The target is GDP-mannose pyrophosphatase from Candidatus Brocadiales, possibly a single domain of the enzyme. Its binding site combines a beta strand with neighboring loops and helices, mixing hydrophobic and charged side chains.

Target sequence: MKVIIKDTKREYDGFFKVDRVLLQHEKFDGSMSNEIDRLNFNRGDTVAVILYNKTNKSLVLIRQFRYPAYVDDGPGWLIECVAGIKDNGDISVAKKEVLEETGYKINDVKYLTQFYPSPGGCSERISVYLAYVETREEIKDEYFGTGNEDIEVIEIPLTKALEMVKNSEICDGKTIIGIYHLRDELEEE

The starting design is a 64-residue minibinder: GKYNFRLYLIYDEEENVVRVPIIIAGKVVEVLVLPYDTPFSDVLEQGHARGRELLREFLERARQ

Computed backbone of the complex, before any changes:
Amino acid sequence: MKVIIKDTKREYDGFFKVDRVLLQHEKFDGSMSNEIDRLNFNRGDTVAVILYNKTNKSLVLIRQFRYPAYVDDGPGWLIECVAGIKDNGDISVAKKEVLEETGYKINDVKYLTQFYPSPGGCSERISVYLAYVETREEIKDEYFGTGNEDIEVIEIPLTKALEMVKNSEICDGKTIIGIYHLRDELEEE
Amino acid sequence: GKYNFRLYLIYDEEENVVRVPIIIAGKVVEVLVLPYDTPFSDVLEQGHARGRELLREFLERARQ
Repeated sequence: MKVIIKDTKREYDGFFKVDRVLLQHEKFDGSMSNEIDRLNFNRGDTVAVILYNKTNKSLVLIRQFRYPAYVDDGPGWLIECVAGIKDNGDISVAKKEVLEETGYKINDVKYLTQFYPSPGGCSERISVYLAYVETREEIKDEYFGTGNEDIEVIEIPLTKALEMVKNSEICDGKTIIGIYHLRDELEEE
Repeated sequence: GKYNFRLYLIYDEEENVVRVPIIIAGKVVEVLVLPYDTPFSDVLEQGHARGRELLREFLERARQ
């Protein structure tokens, strides 16, 4: 089906960007649409990592403040899998973010899925990976002891995580999707 | 501050508890032990309250 881009304009150009487009697209009856004016919240793409310890059957998640989740009496603090903005290779981003946010070192990742979290206004795609971790004997927390960093690491059983998804205690979309894909991976084994 | 605390939750089905290691400056300074069936929000609440106490004590000792 045909799409014609007529004009594109950067409406806001800060850390995040907003683009405006004038377009026409083919309708399902084969005719072309009128000129359509659309905004896109352009924040790039995300790499997310579900961390699982097979020995104790637990996920490693993080808890942090998200201003958009605070708006209109929202919870503000969300339980999430590790994630970061994609800027190079997905594996290098995954390794960096897992180390920085949890202190775990990972070698390999397994691709699980990719999705659009909010395509009505945002072009972001989130790629979700699985990595296995082992129980560590010592916890190093030196880089979390400074500045405005306020990340809490939470290790919980998969069974409890599934209950928390059901009751909306875990309500971050990429994390929910990752937990369900992890369950399916483990059931196939 | 220069230091934070971290909270871990580790479920132990065999002993029917949840263990809550509290970490400051890269070391476990205390482990809370709560019943396995303690509501998750209560586990976090107790962990955070204790973590704040321990962090305050840690910072006071570091100033001496």

All structures here are computer models, and all binding outcomes are predictions drawn from them, not measurements. Each round mutates the incumbent, the best binder so far, which stays in place unless the variant improves on it. Mutations come in pairs, so neither can take sole credit or blame.

## Round 1

Tyr11Leu/Lys27Phe replaces a first-strand tyrosine lying against target Ile156, Pro157 and Lys160, and a third-strand lysine with no lasting partner. Predicted binding strength is lower than the incumbent's. The variant cannot be placed reliably on the target, but leucine may cover less surface than the ring.

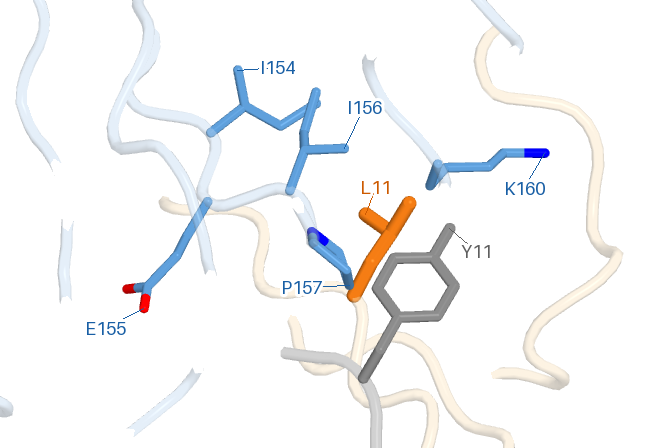
Tyr11Leu near target Ile156, Pro157 and Lys160, with the old side chain gray, the new one orange and target residues blue. Dashes in these pictures mark polar contacts in a single prediction; only those that persist from model to model count as bonds in the text.

## Round 2

Arg6Phe/Tyr11Gln changes that tyrosine and a first-strand arginine, which salt-bridges target Asp141, hydrogen-bonds to the Thr102 backbone and touches Phe144 and Val153. With both introduced, the binder is expected to become much weaker. Its position is uncertain, though phenylalanine can supply neither of arginine's polar interactions.

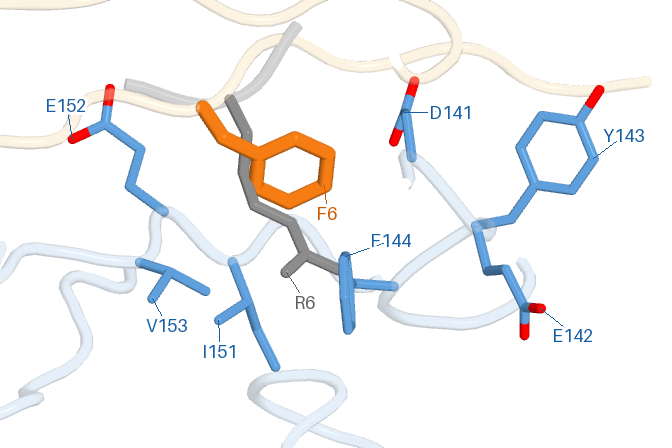
Arg6Phe near target Asp141, Phe144 and Val153.

## Round 3

Ile23Leu/His48Lys alters a second-strand residue grazing target Ile139 and Asp141, and a helix histidine hydrogen-bonded to target Glu152. The pair is predicted to diminish affinity. No dependable complex emerges, so whether lysine reaches the glutamate is unknown.

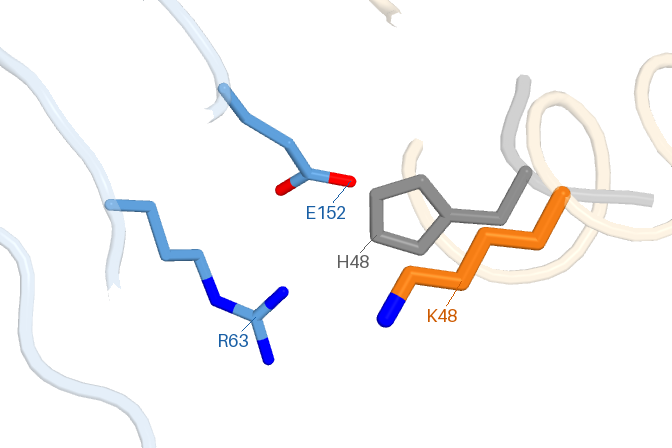
His48Lys near target Arg63 and Glu152.

## Round 4

Phe5Trp/Tyr11Glu enlarges a loop residue that brushes target Glu152 and removes the ring beside target Pro157. The predicted outcome is a large loss of affinity. The binding arrangement is unresolved, but a carboxylate plausibly suits this largely nonpolar patch poorly.

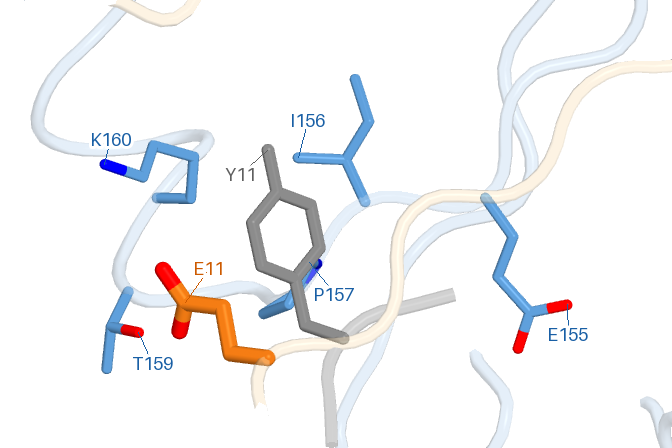
Tyr11Glu near target Ile156, Pro157 and Lys160.

## Round 5

Leu7Phe/Tyr8Asn changes neighbors on the first strand. Leu7 skims target Glu152, Val153 and Ile154, while Tyr8 hydrogen-bonds to target Arg136 and rests on Ile139, Val153 and Glu155. Modeled binding strength falls below the incumbent's. The new contacts are uncertain, though asparagine may be too short to span the same surface.

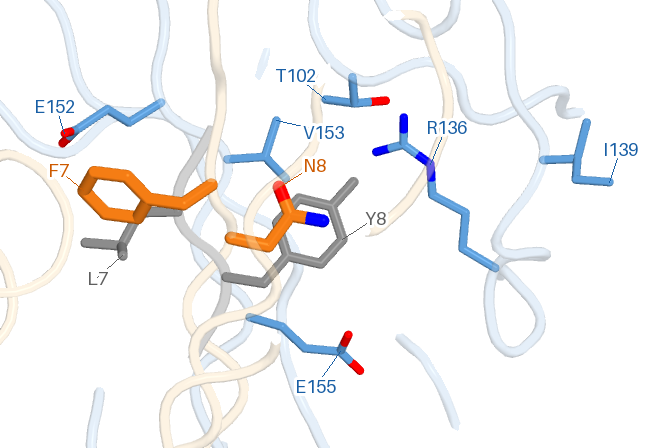
Leu7Phe/Tyr8Asn near target Arg136, Ile139, Glu152 and Val153.

## Round 6

Leu7Phe/Ile23Met swaps two residues in light contact, the first around target Val153 and the second around target Ile139. The binder is predicted to become weaker. Without a trustworthy placement, the contacts offer no explanation.

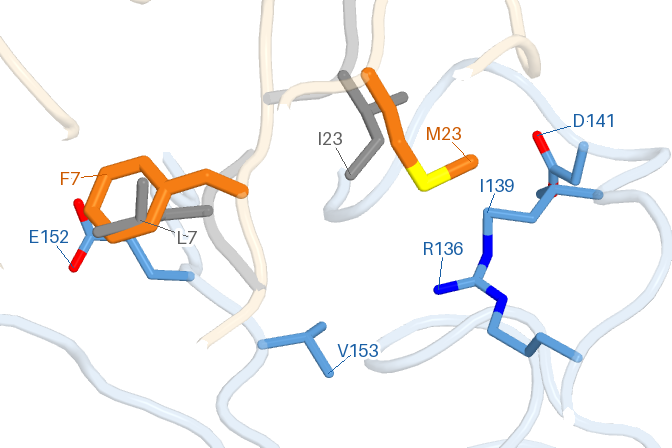
Leu7Phe/Ile23Met near target Ile139, Asp141, Glu152 and Val153.

## Round 7

Tyr8Phe/Tyr11Ala removes the hydroxyl from the residue bonded to target Arg136, and the ring lying on target Ile156 and Pro157. In the models, this diminishes affinity. The complex is again poorly defined, and lost hydrogen bonding or lost packing could be responsible.

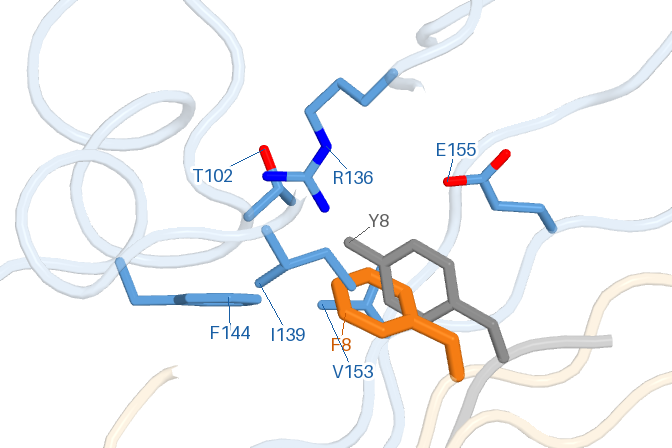
Tyr8Phe near target Arg136, Ile139 and Val153.

## Round 8

Lys27Glu/Val28Thr reverses the charge of an unpartnered third-strand residue and adds a hydroxyl to its neighbor, which grazes target Ile139. The predicted outcome is a gain of affinity, and this variant becomes the incumbent.

Thr28 hydrogen-bonds to the target Ile139 backbone. Threonine keeps valine's branched shape while adding a polar group, which may help secure this loop, even though Glu27 sits near the like-charged target Glu138. Binder Arg6 and Tyr8 gain hydrogen bonds to the backbone of target Glu101 and Thr102, respectively, while some packing elsewhere is lost.

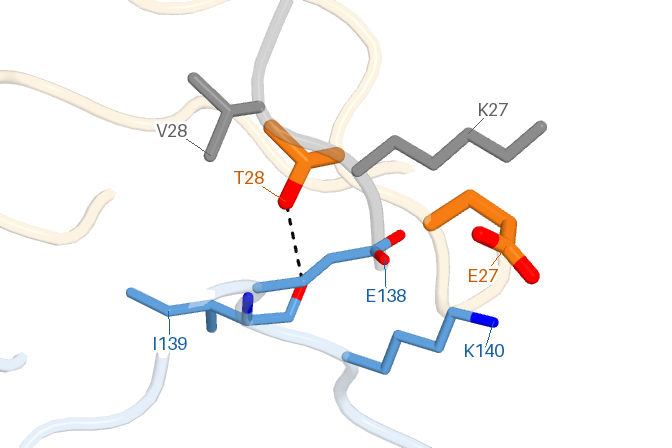
Lys27Glu/Val28Thr near target Glu138, Ile139 and Lys140.

## Round 9

Tyr8Trp/Pro21Phe replaces the tyrosine, now bonded to the target Thr102 backbone and resting on Ile139 and Val153, and a second-strand proline that also touches target Ile139. Predicted binding strength is far higher than the incumbent's, so both mutations are carried forward.

Trp8 spreads across target Thr102, Tyr104, Arg136, Ile139 and Val153 and hydrogen-bonds to Glu155. Phe21 and binder Ile10 also pack against target Ile139. The larger rings probably bury more hydrophobic surface, and losing a proline may steady the strand. Binder Glu27 trades its proximity to target Glu138 for a salt bridge with Lys140.

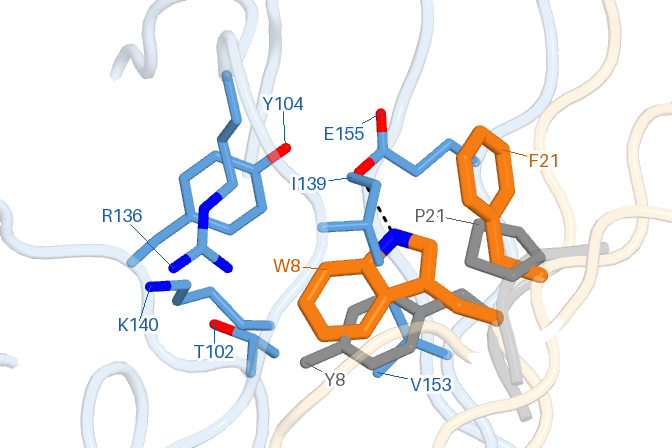
Tyr8Trp/Pro21Phe near target Tyr104, Arg136, Ile139, Val153 and Glu155.

## Round 10

Leu9Val/Glu27Ile changes the glutamate bridging to target Lys140 and a first-strand leucine, which touches target Ile154 and pairs through its backbone with Val153 and Glu155. Once these are introduced, the binder is expected to be weaker. Val9 keeps leucine's contacts, but Ile27 finds no stable partner, making the missing salt bridge a likely contributor.

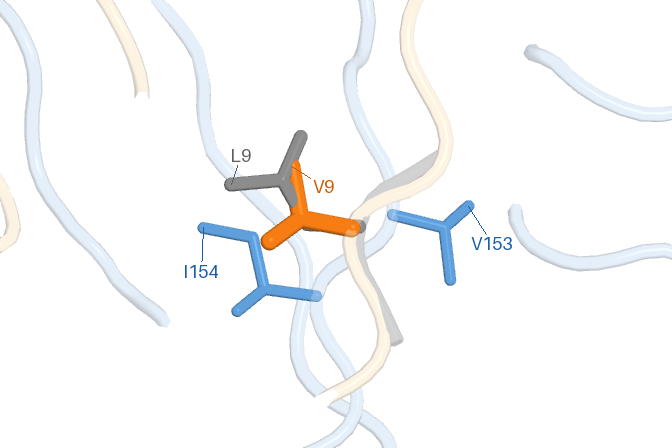
Leu9Val near target Val153 and Ile154.

## Round 11

Glu13Arg/Leu44Tyr replaces a loop glutamate hydrogen-bonded to target Thr159 and a helix leucine against target Arg63. The pair is predicted to reduce affinity. Arg13 only brushes target Pro157 and Thr159, while Tyr44 reaches both Arg63 and Glu152. The added packing may not repay the lost hydrogen bond.

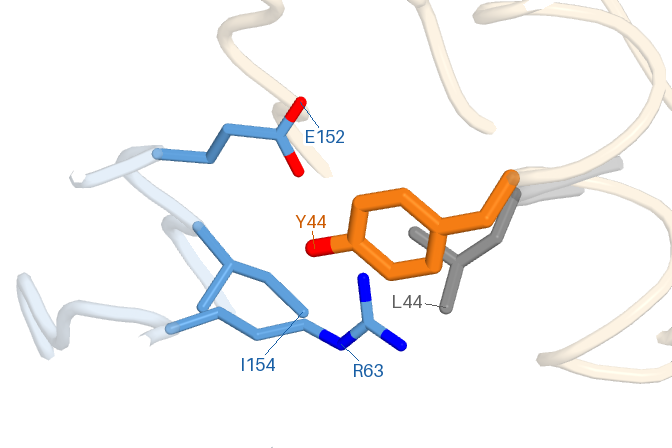
Leu44Tyr near target Arg63 and Glu152.

## Round 12

Leu7Tyr/Leu44Asn changes the leucine on target Arg63 and another that now lies against target Glu152 and shares backbone hydrogen bonding with Val153. The prediction is a large loss of affinity. Tyr7 preserves those contacts, but Asn44 scarcely reaches the target, and binder His48 stops packing against target Glu152. A short polar side chain may leave the helix poorly seated.

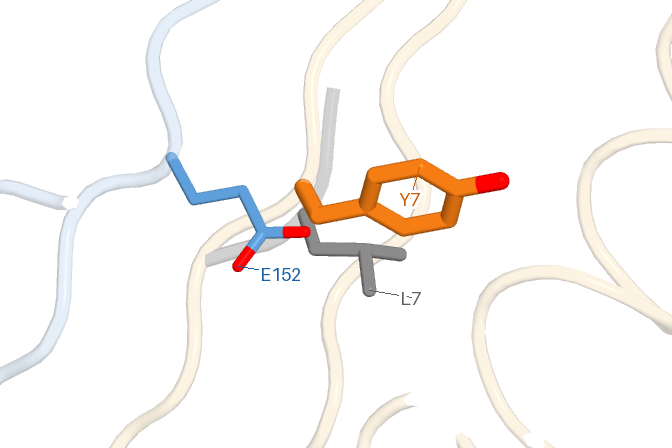
Leu7Tyr near target Glu152.

## Round 13

Leu7His/Leu9His replaces the strand-pairing leucines that touch target Glu152 and Ile154. Computed binding strength is far below the incumbent's. Yet their contacts persist, and His7 adds a hydrogen bond to target Glu152. The contacts do not explain the drop, though partly burying two polar rings could be costly.

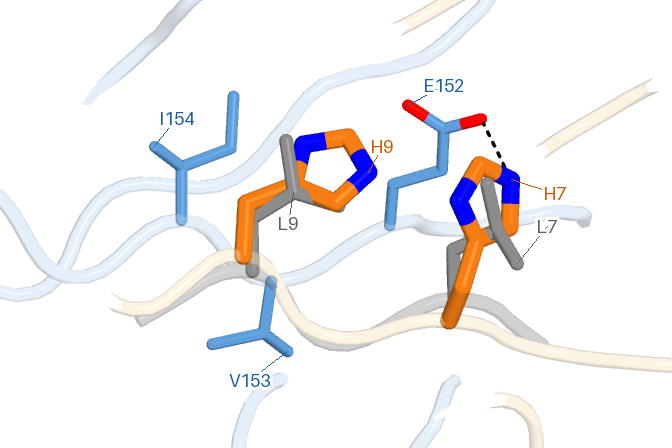
Leu7His/Leu9His near target Glu152, Val153 and Ile154.

## Round 14

Leu9Phe/Phe21Leu exchanges the side chains resting on target Ile154 and Ile139. The binder is predicted to become weaker. Phe9 gains contact with target Glu152, but Leu21 loses hold of Ile139. Also gone are binder Ile10's packing on that isoleucine and the links from binder Arg6 and Gly26 to target Asp141, suggesting that the ring at position 21 supports several interactions along this loop.

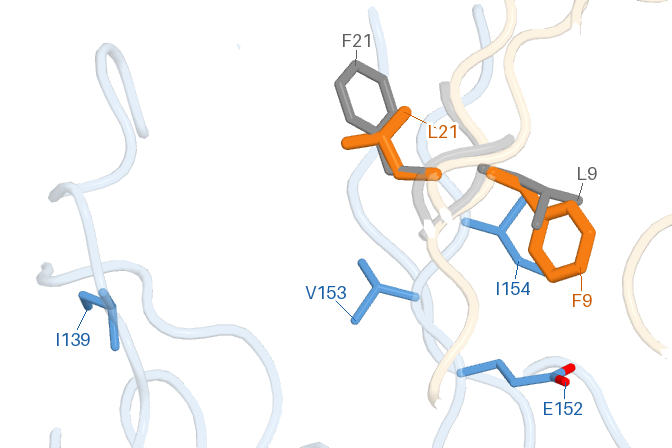
Leu9Phe/Phe21Leu near target Ile139, Glu152 and Ile154.

## Round 15

Phe5Ile/Tyr36Trp alters two loop residues, one now grazing target Phe144 and one lying against target Lys160. The models suggest diminished affinity. Ile5 brushes target Asp150, and Trp36 adds contact with Pro157. Binder Glu13 loses its hydrogen bond to target Thr159, which may offset the wider packing.

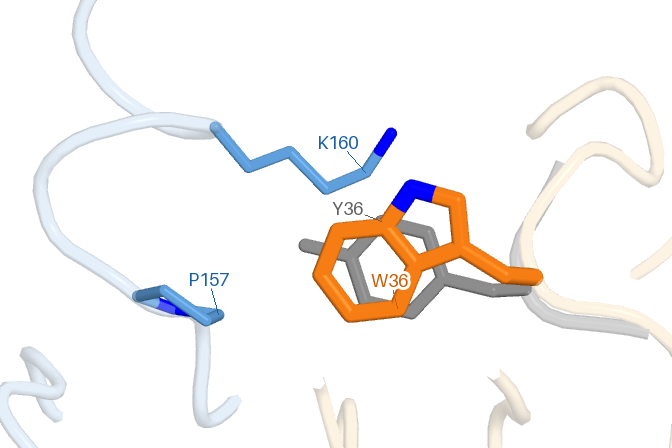
Tyr36Trp near target Pro157 and Lys160.

## Round 16

Trp8His/Leu9Gln replaces the broad ring spanning target Tyr104, Ile139 and Val153, and the leucine on target Ile154. The predicted outcome is essentially unchanged affinity, so the incumbent stays.

His8 covers less surface but retains target Ile139, Val153 and the Glu155 hydrogen bond, while Gln9 keeps the strand pairing and Ile154 contact. These may be the essentials, with new packing by binder Tyr11 and Glu13 perhaps compensating for losses that include the salt bridge to target Lys140.

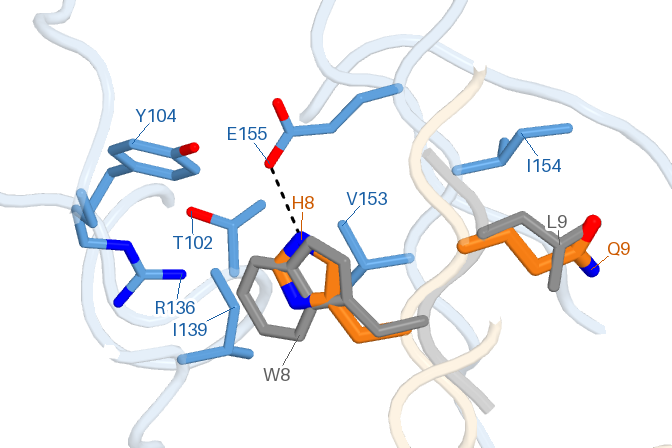
Trp8His/Leu9Gln near target Ile139, Val153, Ile154 and Glu155.

## Round 17

Arg6Gln/Ile10Leu changes two first-strand residues. Arg6 salt-bridges target Asp141, bonds to the Glu101 and Ile151 backbones and touches Phe144, while Ile10 rests on target Ile139 and Glu155. Predicted binding strength is lower than the incumbent's. Gln6 keeps target Phe144 and the Ile151 bond but loses Asp141 and Glu101, and Leu10 leaves Ile139. Arginine's charge and reach probably matter, as may isoleucine's shape.

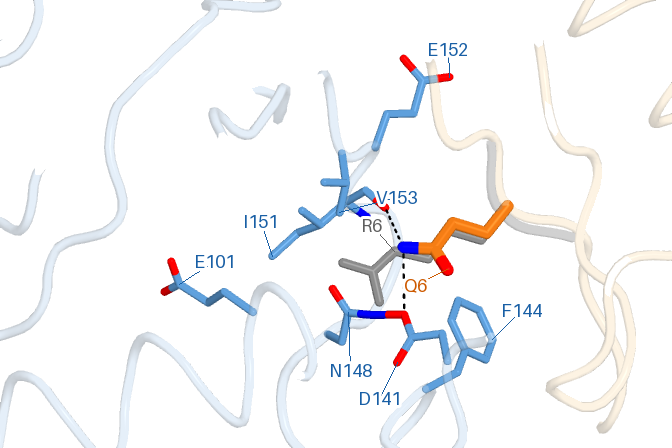
Arg6Gln near target Glu101, Asp141, Phe144 and Ile151.

## Round 18

Leu9Tyr/Phe21Met replaces the leucine on target Ile154 and the ring on target Ile139. With this pair, the binder is expected to become weaker. Tyr9 adds a hydrogen bond to target Glu152, but Met21 only skims Ile139. Binder Ile10, Gly26 and Glu27 lose their links to target Ile139, Asp141 and Lys140, respectively, again suggesting that Phe21 helps organize this region.

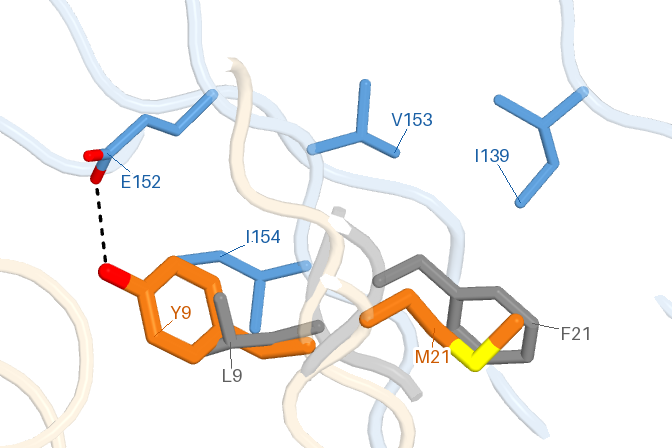
Leu9Tyr/Phe21Met near target Ile139, Glu152 and Ile154.

## The resulting design

The best design comes from round 9 and carries Tyr8Trp/Pro21Phe/Lys27Glu/Val28Thr. Its modeled interface is well defined, and it is predicted to bind far more tightly than the starting design.

Final sequence: GKYNFRLWLIYDEEENVVRVFIIIAGETVEVLVLPYDTPFSDVLEQGHARGRELLREFLERARQ

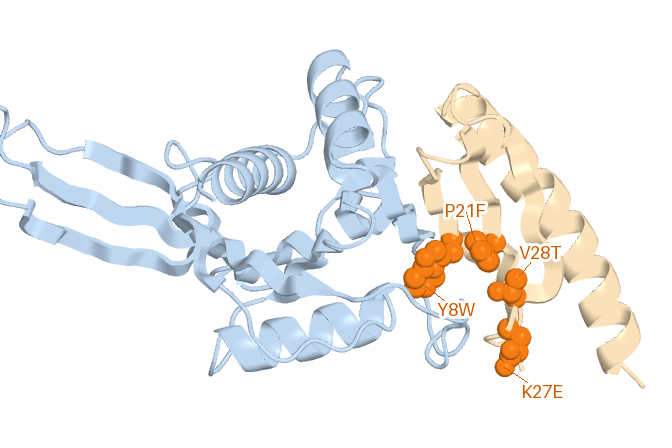
The final complex, with the target pale blue, the binder pale orange and side chains that differ from the start as orange spheres.

## What this target wants

The predictions favor a binder strand that pairs, through positions 7, 9 and 11, with the backbone of target Val153 and Glu155. Along it, they favor arginine at 6 for target Asp141, leucine at 7, and tyrosine at 11 over target Ile156 and Lys160. Position 8 suits a ring that covers target Ile139 and Val153 while hydrogen-bonding to Glu155: tryptophan, or histidine when accompanied by Gln9.

Around target Ile139, the models prefer binder Ile10, Phe21 and a backbone-bonding Thr28, with Glu27 facing target Lys140. Binder Glu13 holds target Thr159, and the helix contributes hydrophobic Phe40 and Leu44 against target Arg63, plus His48 for Glu152.

With the caution that every mutation had a partner, the predictions argue against removing Arg6's charge, stripping the ring from position 11 or 21, placing a short polar residue at 44, or putting rings at 7 or 9. An extra contact often comes with weaker predicted binding when established ones nearby are lost.